A binder for this site on Group 1 truncated hemoglobin, a bacterial protein, has to cover nonpolar surface while accommodating the charges around it. The target's helices present phenylalanine, methionine and isoleucine alongside arginine and lysine, and its loops add backbone groups that need hydrogen bonds from either water or a partner.

Target sequence: MKAIKLSGPALGALFSSIGGEASLDQILARFYQKMSTDVLLGFFFDGCDVLAIARMQKSFLMRAWGVSQSYAGKSPADAHAKLPPILKGHFDRRLVLLAETLREFKVGENEIALWVSFEEKFRAAVEHS

The starting design is a minibinder of 63 residues that meets the target with two helices: SMTQEEKNKIAFLAWMMFMAYGMLKYMEENEDDPEAQEEGEGLLEAAFEIMGEIMEELEEQQQ

Folding the sequences together gives this model.
Amino acid sequence: MKAIKLSGPALGALFSSIGGEASLDQILARFYQKMSTDVLLGFFFDGCDVLAIARMQKSFLMRAWGVSQSYAGKSPADAHAKLPPILKGHFDRRLVLLAETLREFKVGENEIALWVSFEEKFRAAVEHS
Amino acid sequence: SMTQEEKNKIAFLAWMMFMAYGMLKYMEENEDDPEAQEEGEGLLEAAFEIMGEIMEELEEQQQ
């Protein structure tokens, strides 16, 4: 069976399988706490309230997974974001911490693989840096 | 100096912009796969919507 696309029903089923928004909230809070104290990733979060960042990530995932309504109406001008470079090692470490967090919450290996596969689609940015 | 709220938003945006760029490259690398195009478009829509909200909040805070 060919791999199924990771939007729509599959990601909505992942959301339900991990226990919905309350579980996602707890998982992301722990995930961002791990990243913020990690020797490799922590500098991205210096001086930050990582729970606030985790809530923004939750909002993104719920929209991306199709379990909340997309915000309509705005297309703001390009932001002047000051972006530190994200390297292959940073992305690899992020995925390790994600999988560790999900296992702490007893998330099944199939759901972990699905969430990691979702994140792996972003890896192409690293290969072109 | 930036407030903590501003730092939170910038840190989130840094990773979100990285991820949006990654999805664009994923779609480019899979140009012939309609499922990859549809999936990438959905993810980019969600990413740009939340990034736009956060950028507008930053503009309001920085005047």

All structures and binding outcomes here are computed predictions, and none is measured. Each mutant is made from the best design so far, called the parent.

## Mutant 1: Asn8Tyr

Binder Asn8, in helix 1, rests against target Cys48 and Asp49 and hydrogen bonds to the Asp49 backbone. If Asn8Tyr is introduced, the predicted verdict for binding is impairment.

The mutant cannot be placed reliably on the target. A bulky phenol probably cannot reproduce the backbone hydrogen bond of a short amide. Asn8 stays.

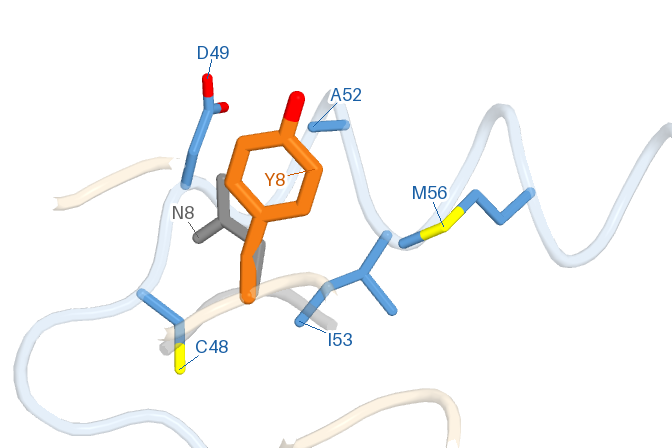
Asn8Tyr, with the old side chain in gray, the new one in orange, and target Cys48, Asp49, Ala52, Ile53 and Met56 in blue. Throughout, dashed lines are the polar contacts of just the one model drawn; the text counts only contacts that most of the models share.

## Mutant 2: Ala46Phe

Binder Ala46, in helix 2, sits against target Phe60, Arg63 and Ala64. With the parent as the baseline, Ala46Phe lowers predicted affinity.

No dependable binding geometry emerges. A space that suits a methyl group may be too tight for a ring, and the parent keeps alanine.

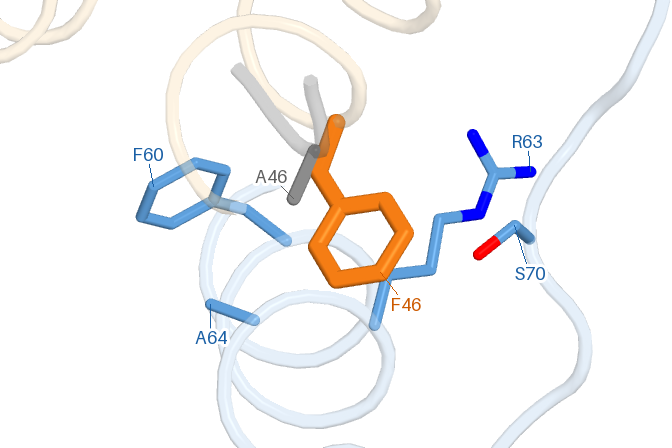
Ala46Phe beside target Phe60, Arg63, Ala64 and Ser70.

## Mutant 3: Gln4Lys

Binder Gln4, early in helix 1, touches target Cys48 and Asp49. Applied to the parent, Gln4Lys is predicted to disfavor binding.

Lysine keeps the Asp49 contact, without a salt bridge, and loses Cys48. Elsewhere, binder Glu49 gains a hydrogen bond to target Ser70, and binder Trp15 leaves target Phe44. The added charge apparently fails to repay the lost packing, so Gln4 remains.

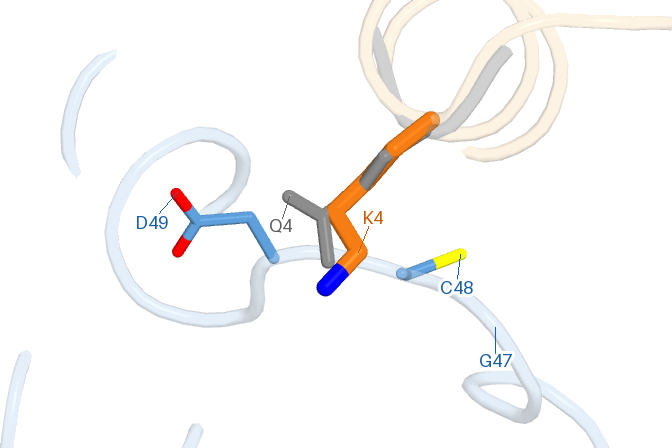
Gln4Lys beside target Gly47, Cys48 and Asp49.

## Mutant 4: Met16Phe

Binder Met16, in helix 1, lies against target Phe60. The binder with Met16Phe is a much weaker predicted hit than the parent.

Its position on the target is uncertain. Both side chains are nonpolar, so shape is the likely problem: methionine can bend around Phe60 where a rigid ring may collide. Met16 is kept.

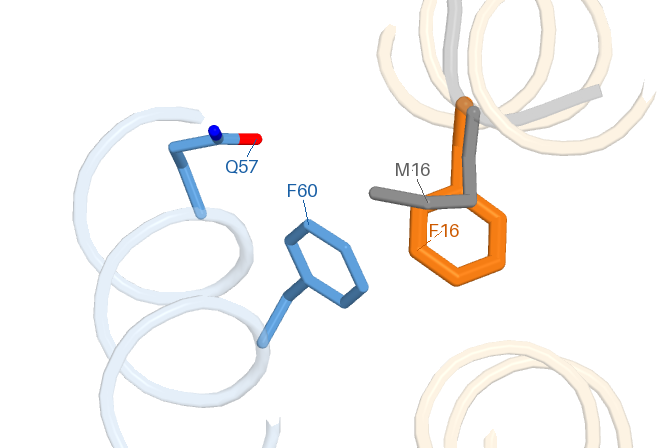
Met16Phe near target Gln57 and Phe60.

## Mutant 5: Met17Leu

Binder Met17, in helix 1, contacts Leu83 in a target loop. Modeling suggests that, upon Met17Leu, the binder loses affinity.

Leucine still meets target Leu83, as binder Ala14 now does too. These contacts do not explain the loss. The parent is unchanged.

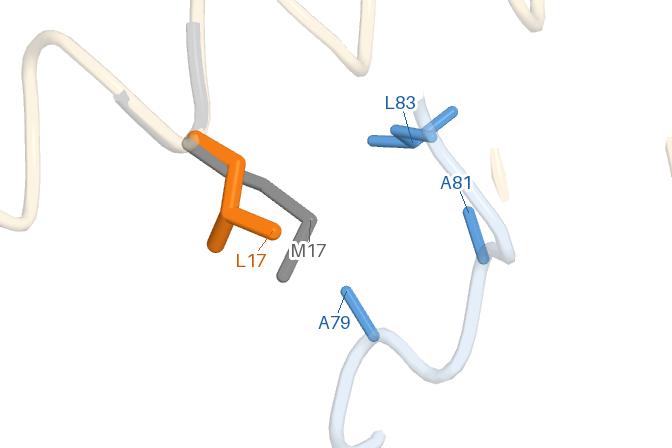
Met17Leu near target Ala79, Ala81 and Leu83.

## Mutant 6: Ala14Met

Binder Ala14, in helix 1, touches target Pro84. If the parent is edited by Ala14Met, it is expected to bind about as strongly.

Methionine keeps Pro84 and reaches target Phe44 and Leu83, while binder Glu49 trades contact with target Tyr71 for a hydrogen bond to Ser70. The cost of ordering a long side chain may cancel the extra packing. The replacement is not carried forward.

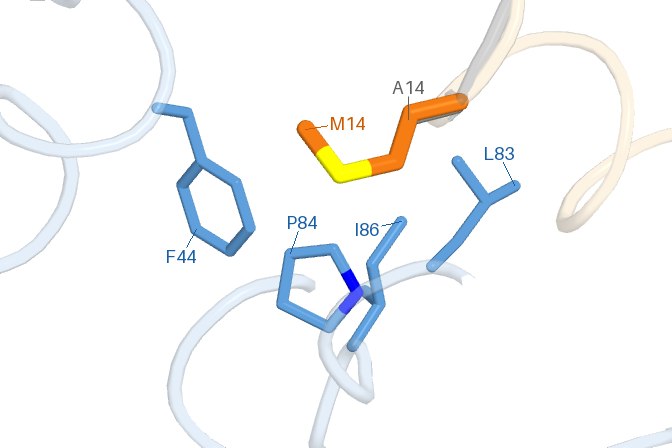
Ala14Met among target Phe44, Leu83, Pro84 and Ile86.

## Mutant 7: Met23Lys

Binder Met23, in helix 1, leans on target Lys121 and Phe122. If Met23Lys is introduced, the computed verdict is impaired binding.

The model settles on no reliable complex. A positive charge beside another lysine and a nonpolar ring plausibly brings both repulsion and a cost for shedding water. The lysine is dropped.

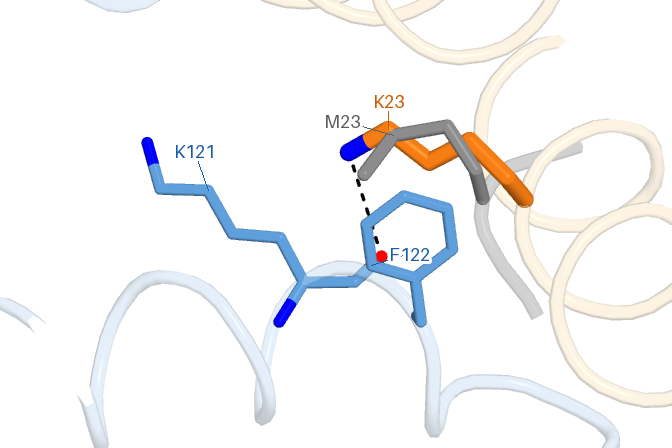
Met23Lys beside target Lys121 and Phe122.

## Mutant 8: Ile50Met

Binder Ile50, in helix 2, contacts target Phe60. Against the parent baseline, Ile50Met greatly raises predicted affinity.

Methionine spans target Met56, Ser59, Phe60 and Arg63, probably because a long, unbranched chain can follow this helix surface better than isoleucine. Helix 1 also adjusts. Binder Trp15 gains a hydrogen bond to target Gln57 while leaving Phe44 and Ile86, binder Asn8 reaches target Ile53, and binder Ala14 shifts from target Pro84 to Leu83. This mutant becomes the parent.

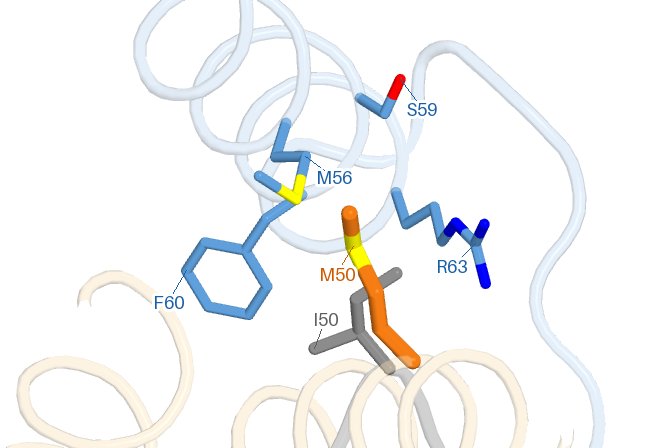
Ile50Met beside target Met56, Ser59, Phe60 and Arg63.

## Mutant 9: Trp15Tyr, Met17Trp, Glu41Asp, Phe48Trp

In binder helix 1, Trp15 hydrogen bonds to target Gln57 and touches Phe91, Arg94, Glu119 and Phe122, while Met17 meets target Ala79 and Leu83. In binder helix 2, Glu41 has no lasting partner and Phe48 touches target Pro76. Applied together, Trp15Tyr, Met17Trp, Glu41Asp and Phe48Trp are predicted to strongly disfavor binding.

Tyr15 hydrogen bonds to target Arg94 and Glu119 but loses Gln57 and both phenylalanines. Trp17 keeps only target Ala79, Asp41 stays unengaged, and Trp48 adds target Ser75. Losing the indole's broad packing is a plausible cause, though no replacement is tested alone. None is kept.

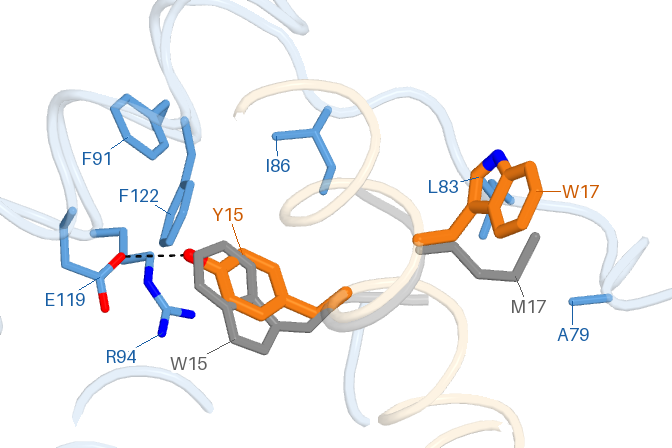
Trp15Tyr and Met17Trp with target residues including Ala79, Leu83, Phe91, Arg94, Glu119 and Phe122.

## Mutant 10: Met23Val

Binder Met23 still contacts target Lys121 and Phe122. The binder with Met23Val is a far weaker predicted hit than the parent.

Valine reaches only Phe122. Binder Lys7 loses target Gly47, and binder Asn8 loses target Cys48 and Ile53, although binder Ile10 and Met51 gain target Ala81 and Pro76, respectively. In this parent, the shorter side chain may change how all of helix 1 sits. The mutant is set aside.

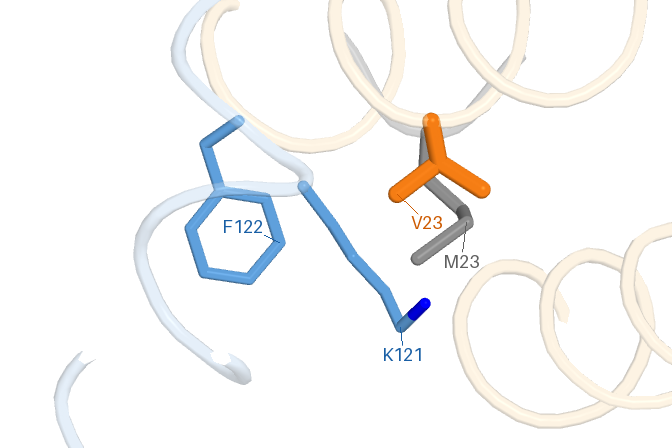
Met23Val beside target Lys121 and Phe122.

## Mutant 11: Leu13Ile, Met17His, Ala47Ser, Glu53Arg

In binder helix 1, Leu13 grazes target Leu83, and Met17 contacts target Ala79 and Leu83. In binder helix 2, Ala47 skims target Phe60, and Glu53 forms a salt bridge with target Arg63. Modeling suggests that, upon Leu13Ile, Met17His, Ala47Ser and Glu53Arg, the binder loses a great deal of affinity.

Ile13 and Ser47 remain marginal, His17 meets target His80 and Leu83, and Arg53 only brushes target Tyr71. Binder Trp15 shifts and loses its hydrogen bond to target Gln57. Reversing the charge beside Arg63 is a likely contributor, but the effects cannot be separated. The parent stands.

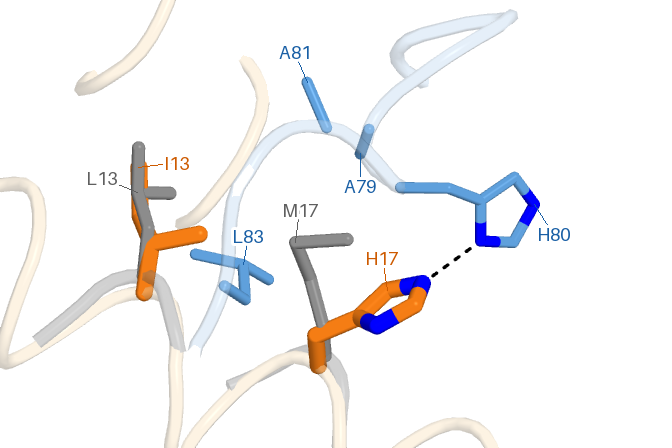
Met17His and Leu13Ile near target Ala79, His80, Ala81 and Leu83.

## Mutant 12: Met19Val

Binder Met19, in helix 1, touches target Phe60 and Phe122. If the parent is edited by Met19Val, it is expected to bind more strongly.

Valine keeps only Phe122, and binder Trp15 exchanges target Glu119 for Ile86. Binder Phe12 loses target Ile53, and binder Glu49 loses a hydrogen bond to the target Tyr71 backbone. The contacts offer no clear explanation, though a compact residue may let its neighbors settle better. This mutant is the new parent.

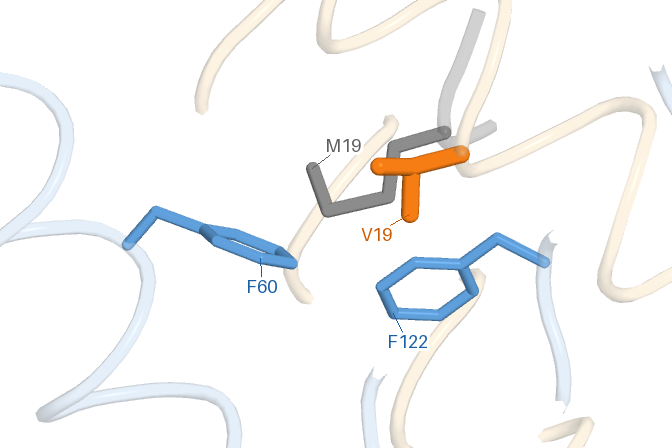
Met19Val near target Phe60 and Phe122.

## Mutant 13: Phe12His

Binder Phe12, in helix 1, covers target Met56 and Gln57. If Phe12His is introduced, the predicted verdict is severe impairment of binding.

No trustworthy bound arrangement results. The smaller, more polar imidazole is probably a poor cover for the target's methionine. Phe12 stays.

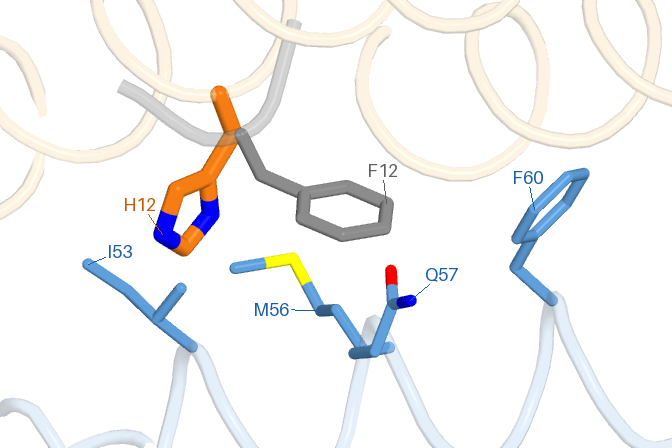
Phe12His, laid onto the parent's pose, with target Ile53, Met56, Gln57 and Phe60.

## Mutant 14: Ile10Gln

Binder Ile10, in helix 1, makes only glancing contact with target Leu83. With the parent as the baseline, Ile10Gln raises predicted affinity.

Glutamine lies against target Lys82, and binder Met51 gains target Pro76. A longer side chain with a polar tip may suit this charged loop better than an underused hydrophobic one. The replacement is carried forward.

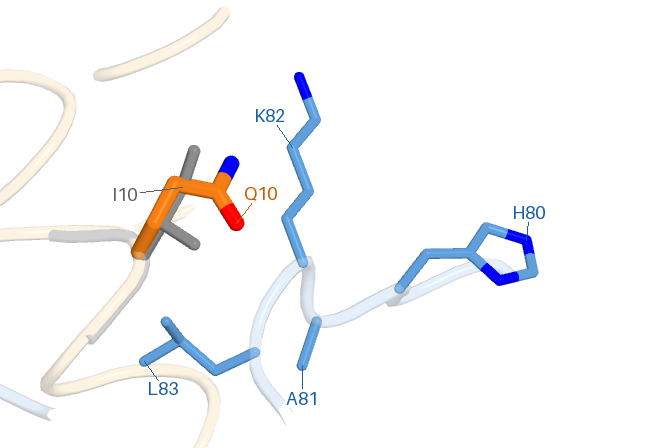
Ile10Gln beside target His80, Ala81, Lys82 and Leu83.

## Mutant 15: Lys9Leu, Met23Val, Tyr26Trp, Glu49Asp

In binder helix 1, Lys9 grazes target Met56, Met23 touches target Lys121 and Phe122, and Tyr26 rests on and hydrogen bonds to that same lysine. In binder helix 2, Glu49 forms a salt bridge with target Arg63 and touches Ser70. Applied together, Lys9Leu, Met23Val, Tyr26Trp and Glu49Asp are predicted to favor binding.

Leu9 remains marginal, Val23 touches only target Phe122, and Trp26 covers target Lys121 without the hydrogen bond. Asp49 gives up the salt bridge but contacts target Ser70 and Tyr71, hydrogen bonding to the Tyr71 backbone. Binder Val19 reaches target Phe60.

Met23Val alone is very damaging in an earlier parent, so its cost appears to be offset or to depend on its surroundings. No single replacement can take the credit, and all four enter the parent.

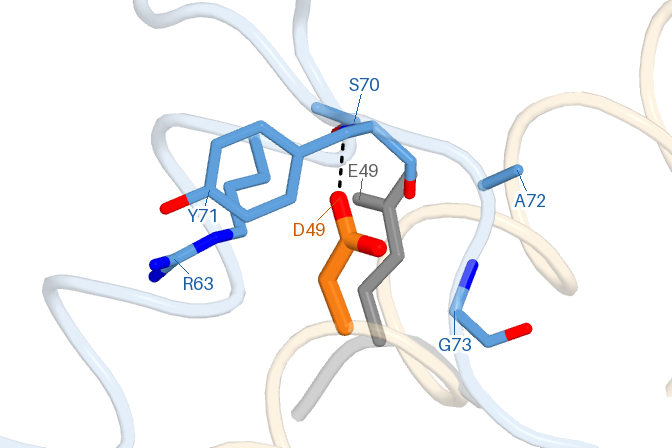
Glu49Asp near target Arg63, Ser70, Tyr71, Ala72 and Gly73.

## Mutant 16: Tyr21Val

Binder Tyr21, in helix 1, contacts target Leu83, Ala125 and His128. The binder with Tyr21Val is predicted to be a hit comparable to the parent.

Valine keeps Leu83 and Ala125 and loses His128, suggesting that the ring's extra reach contributes little. The parent retains tyrosine.

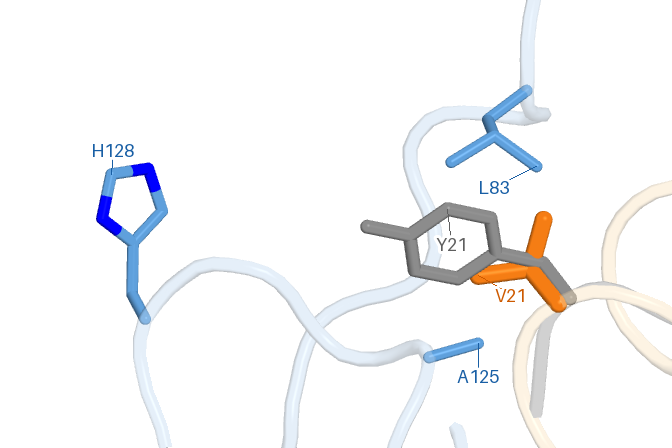
Tyr21Val near target Leu83, Ala125 and His128.

## The resulting design

The best design is mutant 15, which carries Lys9Leu, Ile10Gln, Met19Val, Met23Val, Tyr26Trp, Glu49Asp and Ile50Met. It is predicted to bind far better than the starting design, with a confidently modeled interface.

Final sequence: SMTQEEKNLQAFLAWMMFVAYGVLKWMEENEDDPEAQEEGEGLLEAAFDMMGEIMEELEEQQQ

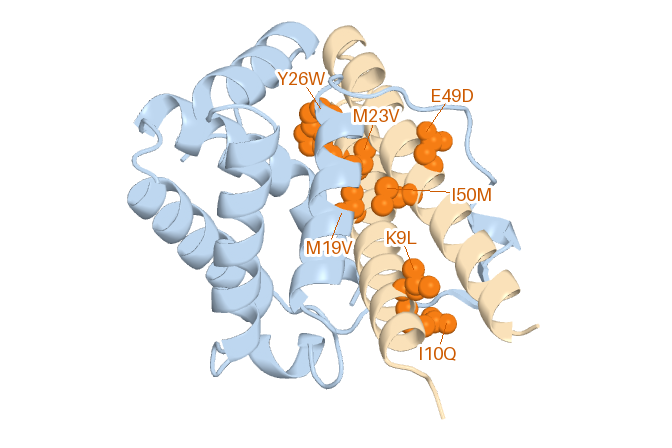
The whole final complex, with the target in pale blue, the binder in pale orange, and side chains that differ from the start as orange spheres.

## What this target wants

The predictions favor a closely fitted nonpolar core. Around target Met56 and Phe60, this means flexible methionines at binder positions 16 and 50, phenylalanine at 12 and a small alanine at 46. Toward target Phe122, they favor a compact valine at 19, with binder Trp15 and Phe18 supplying broad aromatic contact, although Trp15 is never replaced alone and Phe18 is untested.

Around this core, the favored design uses neutral amides at binder positions 4, 8 and 10 against target loops. Binder Asn8, Glu39 and Asp49 hydrogen bond to target backbone, and binder Glu39 and Glu53 pair with target Lys121 and Arg63, respectively. The separate value of these acids is not established. Binder positions 14 and 21 tolerate the size changes tried.

The predictions argue against rings at binder positions 8, 16 and 46, histidine at 12, leucine at 17, and lysine at 4 or 23. They support valine at 23 only in the company of other replacements, so that position is best judged together with the rest of the design.